The starting design is a 76-residue minibinder that lays its second helix across a patch of strands and loops on a plant flavonol synthase/flavanone 3-hydroxylase, with its first helix reaching in alongside.

Target sequence: MASTLPPQVNQKSNNGITPFTSVKTLSESPDFNSIPSSYTYTTNPHDENEIVADQDEVNDPIPVIDYSLLINGNHDQRTKTIHDIGKACEEWGFFILTNHSVSKSLMEKMVDQVFAFFNLKEEDKQVYADKEVTDDSIKYGTSFNVSGDKNLFWRDFIKIIVHPKFHSPDKPSGFRETSAEYSRKTWKLGRELLKGISESLGLEVNYIDKTMNLDSGLQMLAANLYPPCPQPDLAMGMPPHSDHGLLNLLIQNGVSGLQVLHNGKWINVSSTSNCFLVLVSDHLEIMSNGKYKSVVHRAAVSNGATRMSLATVIAPSLDTVVEPASELLDNESNPAAYVGMKHIDYMKLQRNNQLYGKSVLNKVKI

Starting design: SEKEERIKKLKKRIEYYSKKIKKATDKIIKLEEQLKNAPEGEKEEIKEKIQSYKDTRKLFENMKERTEKRLEKVKK

Co-folded model of the target and the binder:
């Protein structure tokens, strides 16, 4: 046999296990210098419709929000911070959060534990790969075909449900303890942000917390590994998409790759230390009747370094019907722009549709 | 002109970052004074706050530096 490349993801069952070749395994193959064609995205350097800019090249700077002023600020500081949050959610769907309540050491430990998971032997990770339904609490995977999607993503992932019930892989050592603390801290952080977001919309402070049933809300840790790619211009780590849920609190390992869509331009988001990247997600767009728009974003890959991202998704309880807040509606000037849908049904739409842009969100627009 | 308007916007952004750097520096100084007199049980929390404002200052310093480089290119 002349092929030195690992086979593509295998969908066949083997004692209920669906084995696949991870991108990490592929990237570590001897003499690996070209990617399989299944990973190749549009690479036309003359795509005149796509503009990529550094953050200093746009008129508006990326918003930066000081969390401590939301929580501990005096009346004037808090009022201004709430206004700035609303402006960021409306104009960007994205902001950088500083002076937050999660210690730098915990963030660094969590990043280290995510790397340690991906560095486990494949058989230790693959025990989580044979779970194909959403009721599985832990899922390890790689790129996958969604109906209509013919290109593979240059990334491996692990998704872990941590609220309303905490789950953790058994390995590596220390992962359970670190992720338990990290998930508790980021859950509290996200709920406090959503209180500020409620107020920025002119709603009662607990409006989102109550109507999204966050005591039973869904929290998911989603870690992505983007190994070095020998042909990074031909591949995409994650294609353009928006997230389900209310907010995504994102951290990274100090390697850049996140791009957000702002005013028709893809903006490179620089790697930052001791910050959360906060992304407005689809259910905030729906609840706000489109006043706040979920951000379309993507992940680029590079030749020289492994990138890791860890998302904390904060979402309504699964049985919550997410719909525009009636307090924001007016039959004449601001009628409902979205139909109501249970969170669990929205997730089914997401699984059954191509991951591209706002394709799922558009199915609920009126 | 569009070049003159671009220069004006970049200068205003640099001024904004400079103000944020100053605010972070003032907060660090205040927290360092609080640390000197703090009860032992409060010192670790104050040290974490100091580090957080140092990291915030660095964020704005990096944004300022990138914007200054862009301003020099546009002025050319």

In the middle of the interface, the binder's Leu59, Phe60 and Met63 gather around target Val64. To one side, binder Ser52 and Thr56 hydrogen-bond to target Asn99, and binder Asp55 pairs with target Lys104. To the other, binder Arg13 and Arg70 meet an acidic stretch of the target running from Gln55 to Pro61. All the structures and binding effects here come from computation, not experiment.

Each new design is built on the best so far, called the reference, and compared with it.

Does Y53F+L59Q improve binding to the target?

Prediction: No, it is a large regression. In the reference, binder Tyr53 hydrogen-bonds to target Ser68, and binder Leu59 rests against target Val64 and Thr272. The edits remove the tyrosine's hydroxyl and put a polar amide in a mostly hydrophobic spot. Either could be costly, and the design has no reliable pose to help separate them.

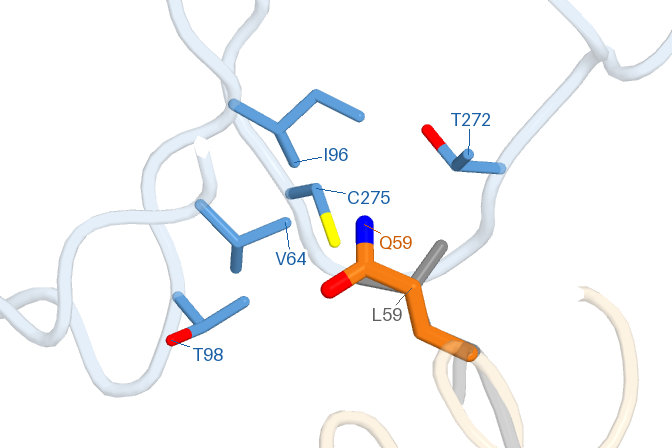
L59Q overlaid on the reference pose, with the old side chain gray, the new one orange and target residues, including Val64 and Thr272, blue. Only one of the repeated predictions is pictured each time, with dashes for its possible hydrogen bonds; the discussion ignores those that don't recur across predictions.

Does R6I+L10E damage binding?

Prediction: It does; binding suffers badly. Binder Arg6 and Leu10 only graze target Glu57 and Asp56, yet the edited binder cannot be placed with confidence. Such faint contacts explain little, though losing a positive charge and adding a negative one beside acidic residues may cause repulsion.

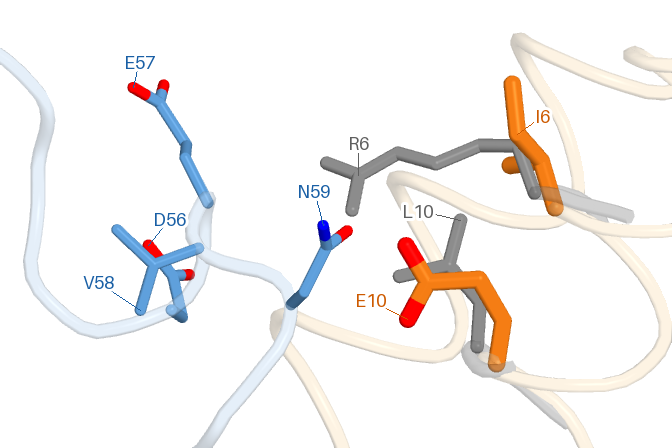
R6I+L10E beside target Asp56 and Glu57.

Should we worry that K9D+R13A might wreck binding?

Prediction: Yes, binding should worsen sharply. Binder Arg13 hydrogen-bonds to the backbone of target Gln55, Asp56, Val58 and Asn59 and leans on Pro61, a reach that alanine cannot match. Binder Lys9 merely brushes target Asn59, but aspartate there brings negative charge toward the acidic stretch. No dependable pose emerges.

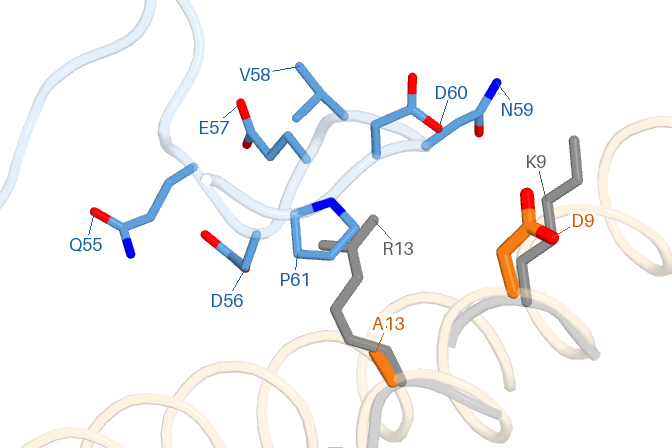
K9D+R13A overlaid on the reference pose, along target Gln55 to Pro61.

What's the verdict on Y53H+F60M?

Prediction: Unfavourable, with much weaker binding. Histidine may be too short to reproduce binder Tyr53's contacts with target Ser68 and Asn99, while flexible methionine may cover target Val64 less well than a phenyl ring. With the new pose uncertain, both remain guesses.

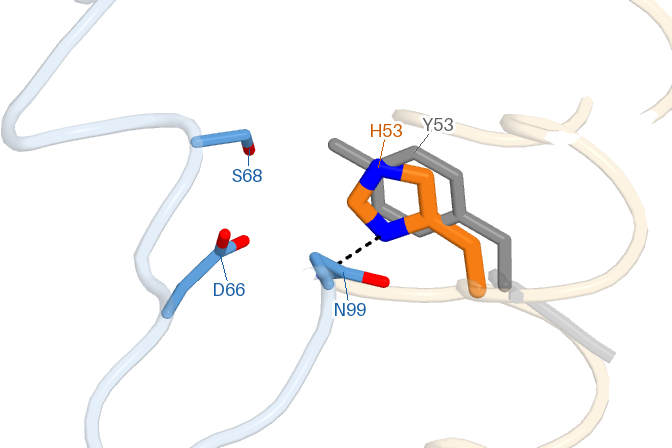
Y53H near target Asp66, Ser68 and Asn99.

Does R13M+S52Y weaken or strengthen the association?

Prediction: It weakens it greatly. Methionine keeps much of binder Arg13's length but cannot donate its hydrogen bonds to the target backbone. Tyrosine, meanwhile, may crowd the spot where little Ser52 bonds to target Asn99. The binder finds no convincing placement.

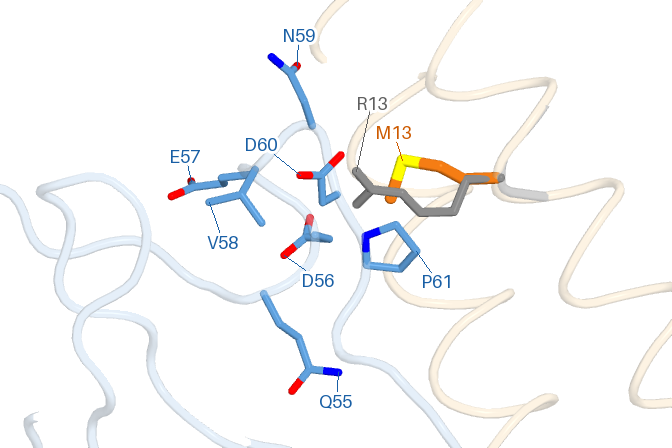
R13M overlaid on the reference pose, along target Gln55 to Pro61.

Is Y17F+R66Y an improvement?

Prediction: No, binding falls steeply. Binder Tyr17 lightly touches target Pro61, and binder Arg66 skims target Gln55, Asp56 and Ser270. Losing a positive charge here may matter, but these slight contacts do not account for the drop, and there is no trustworthy new pose to inspect.

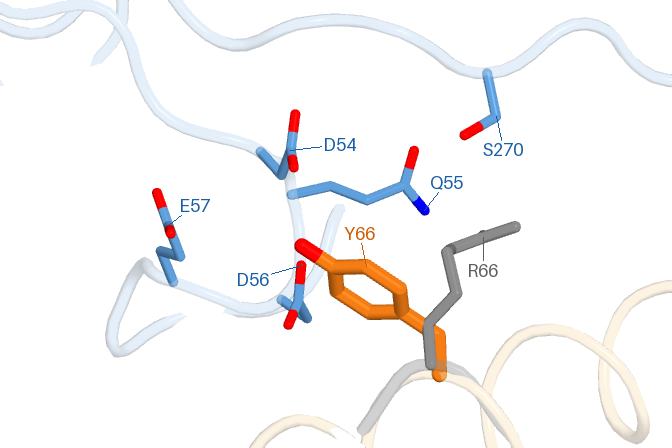
R66Y overlaid on the reference pose, near target Gln55, Asp56 and Ser270.

Does R6L+K9H harm binding?

Prediction: It doesn't; binding is about the same. Binder position 6 trades a faint touch on target Glu57 for one on Asn59, and the new His9 lies against that asparagine and bonds to its backbone. Elsewhere, binder Glu48 gains contact with target Ser103, and binder Arg66 and Arg70 with target Asp56. The extra contacts bring no clear benefit, so the starting design remains the reference.

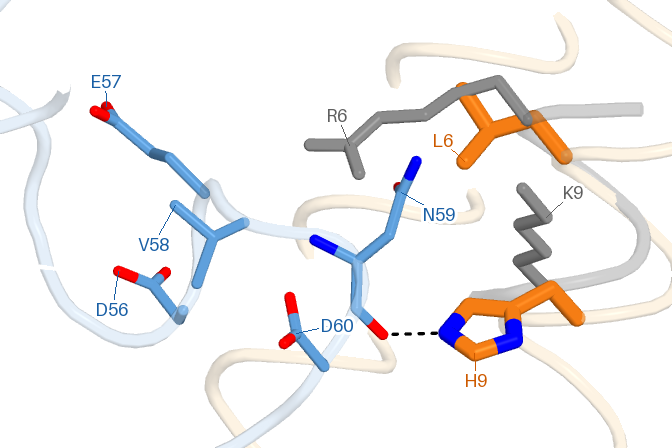
R6L+K9H beside target Glu57 and Asn59.

Is there reason to fear for binding with R6L+K23Y?

Prediction: No, the pair should enhance it. Binder Leu6 again grazes target Asn59, and binder Arg66 settles against target Asp56. Where Lys23 had no steady partner, Tyr23 just reaches target Asp66, Leu69 and Gln77. Since the previous design also had R6L, the tyrosine's broad ring is a plausible contributor, though it is never tested alone. Both edits enter the reference.

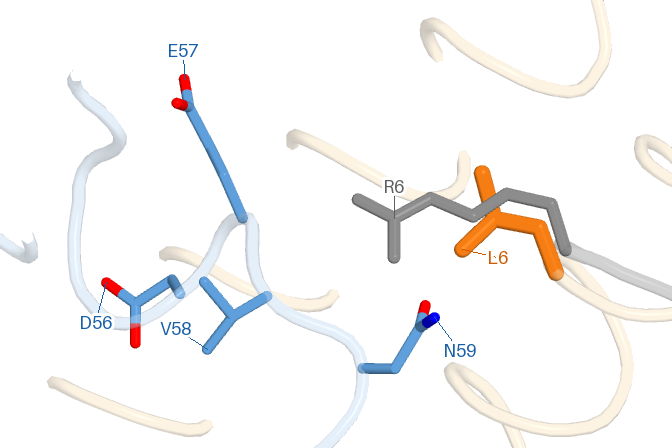
R6L near target Glu57 and Asn59.

How does Y53F+M63F fare?

Prediction: Favourably: binding improves. Binder Phe53 gives up the hydrogen bond to target Ser68 but stays against Asn99. Binder Phe63 exchanges methionine's firmer contact with target Val64 for light touches across Gln55, Val64 and Ile96, perhaps suiting a broad surface. Both edits are kept. The result also points to L59Q as the likelier problem in Y53F+L59Q, although the surrounding sequence now differs.

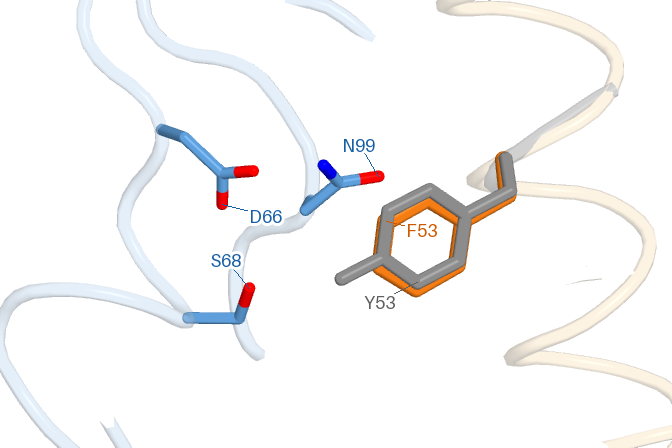
Y53F near target Ser68 and Asn99.

Does E48H+L59K loosen or tighten the binder's hold?

Prediction: It loosens it severely. Binder Glu48 only skims target Ser103, whereas Leu59 sits against target Thr272. The new pose is unresolved, but a charged lysine is probably hard to accommodate at the hydrophobic centre of the interface. The histidine may share the blame.

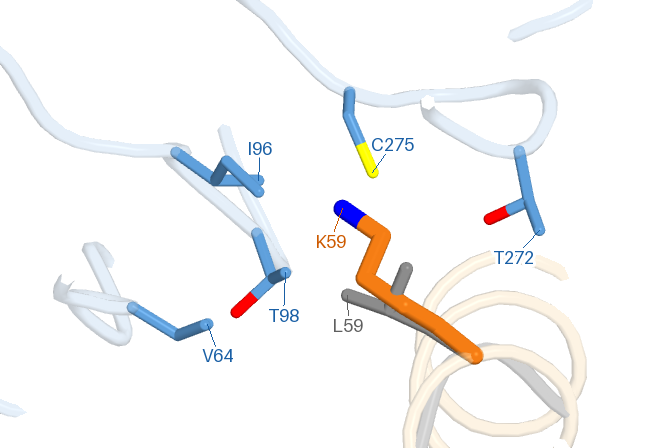
L59K overlaid on the reference pose, near target Val64, Ile96 and Thr272.

Does E48D+K73R make for better binding?

Prediction: Yes, it is an improvement. Both edits preserve charge. Binder Asp48 grazes target Ser103 as glutamate did, and position 73 has no steady contact before or after. Binder Ser52 gains a hydrogen bond to the backbone of target Asn99, which may reflect a subtle reseating, but the edited residues' own contacts do not explain the gain. This design becomes the reference.

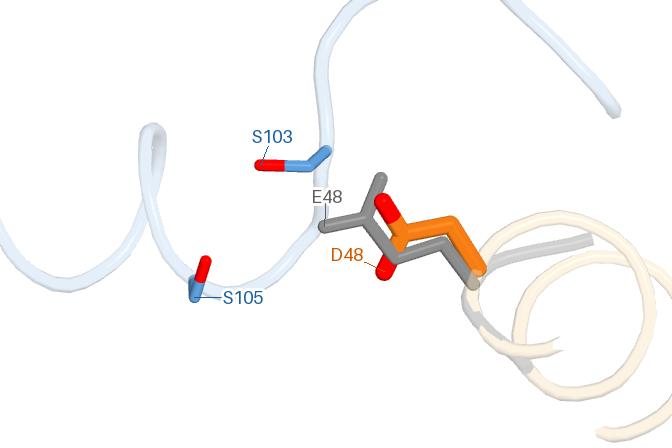
E48D beside target Ser103 and Ser105.

Is F53H+D55W damaging to binding?

Prediction: It is; binding suffers heavily. Binder Asp55 forms a salt bridge with target Lys104 and a hydrogen bond with Asn274. Tryptophan lies against both, and Ser273 too, but makes neither polar interaction. Binder His53 also keeps only slight contact with target Asn99, and binder Ser52 loses its new backbone bond. Bulk seems a poor substitute for matched polar partners here.

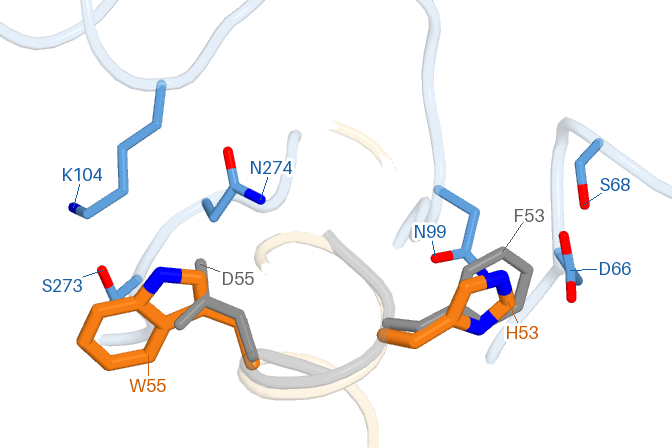
F53H+D55W with target Asn99, Lys104 and Asn274.

Should L59D+F60W make us nervous?

Prediction: Yes, binding is expected to be far worse. Binder Leu59 and Phe60 cover target Thr272 and Val64 in the reference, and their replacements yield no reliable pose. Tryptophan may be too large, but a pattern also stands out: glutamine, lysine and aspartate at binder position 59 all accompany large losses, suggesting that it needs a nonpolar side chain.

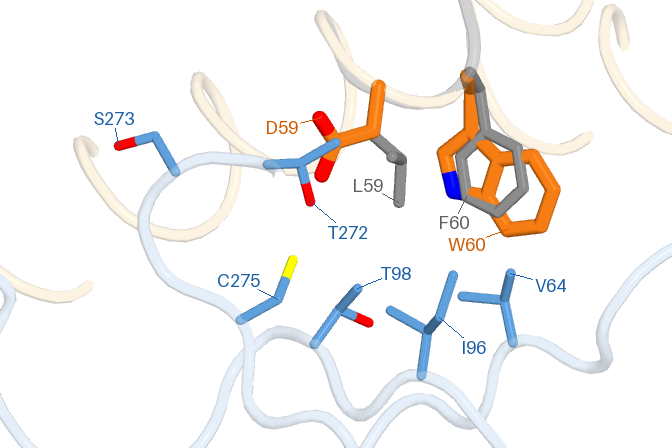
L59D+F60W overlaid on the reference pose, near target Val64 and Thr272.

What's the call on A24N+F60Y?

Prediction: Favourable, with stronger binding. Binder Ala24 had no steady contact, but asparagine's amide reaches target Asn99 and forms a hydrogen bond. Binder Tyr60 keeps an aromatic ring on target Val64. Elsewhere, binder Thr56 nestles against target Asn99, and binder Arg70 and Arg73 gain salt bridges to target Glu57, so the benefit may be spread across the interface. Both edits carry forward.

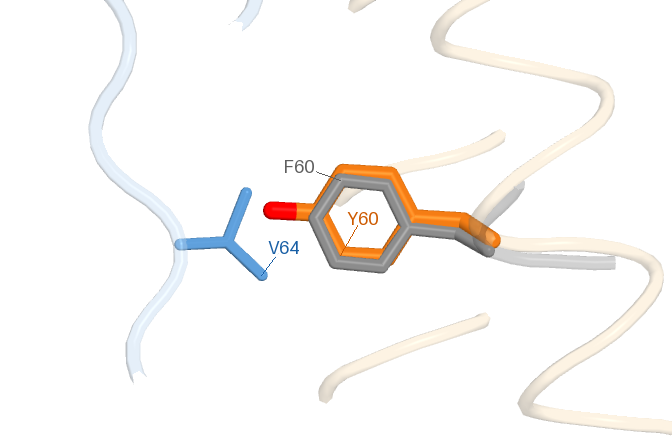
F60Y beside target Val64.

Is the association weaker or stronger with T56Q+R70P?

Prediction: Much weaker. Binder Gln56 still hydrogen-bonds to target Asn99 and adds a bond to Thr98. Binder Pro70, however, only brushes target Asp56, giving up arginine's salt bridge to Glu57 and its bonds to the neighbouring backbone. Proline may also distort the helix. Although binder Leu59 gains contact with target Val64, binder Arg13, Asn24 and Gln51 lose interactions with target Pro61, Asn99 and Lys104, respectively.

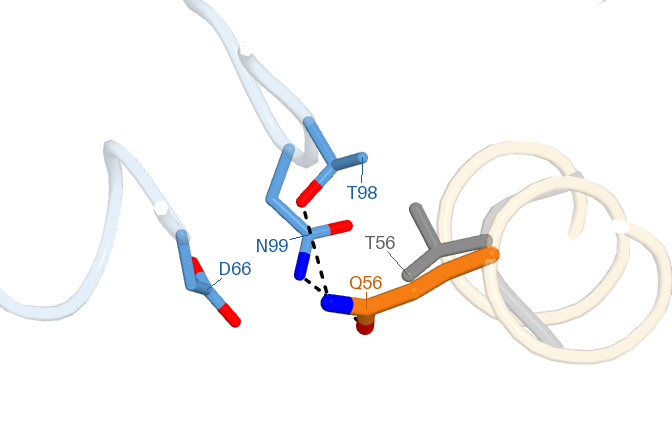
T56Q near target Thr98 and Asn99.

Does T25S+R66G improve binding?

Prediction: No; it is neither clearly better nor worse. Binder position 25 makes no steady contact with either side chain. Glycine loses binder Arg66's salt bridge and close contact with target Asp56, so that pairing appears dispensable here, perhaps because other arginines already hold the acidic stretch. Lost charge alone is therefore a doubtful explanation for Y17F+R66Y. The reference stays as it is.

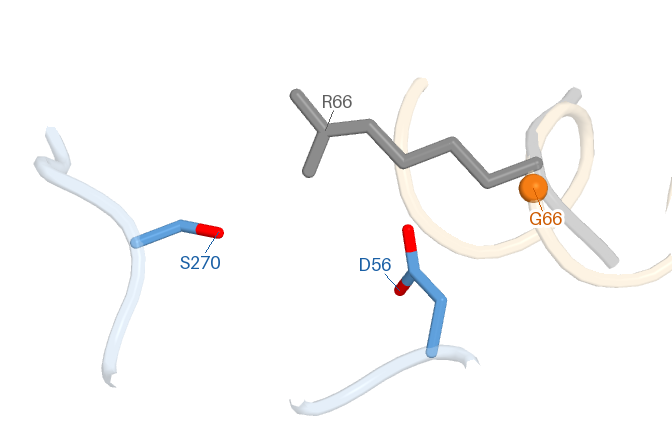
R66G near target Asp56 and Ser270.

The best design overall carries R6L+K23Y+A24N+E48D+Y53F+F60Y+M63F+K73R. It is predicted to bind far better than the start, and its interface is modelled with confidence.

Final design: SEKEELIKKLKKRIEYYSKKIKYNTDKIIKLEEQLKNAPEGEKEEIKDKIQSFKDTRKLYENFKERTEKRLERVKK

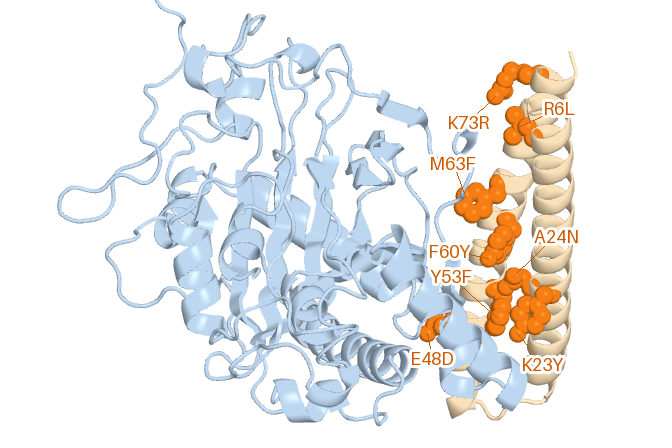
The final complex, with the target pale blue, the binder pale orange and the side chains that differ from the start as orange spheres.

What does this target want from a binder? Along its acidic stretch, the predictions favour arginines: binder Arg13 and Arg70 bond to the target backbone, while Arg70 and Arg73 pair with target Glu57. At the centre, they favour leucine at binder position 59 against target Thr272, with phenylalanine or tyrosine at 60 over target Val64. Around target Asn99, they favour compact hydrogen-bonding side chains at binder positions 24, 52 and 56, plus a phenylalanine or tyrosine ring at 53. Binder Asp55 completes the interface by engaging target Lys104 and Asn274.

Because the edits come in pairs, what to avoid is an inference. The predictions argue against polar or charged residues at binder position 59, histidine at 53, tryptophan at 55, proline at 70, removing Arg13, and adding negative charge opposite the target's acidic stretch.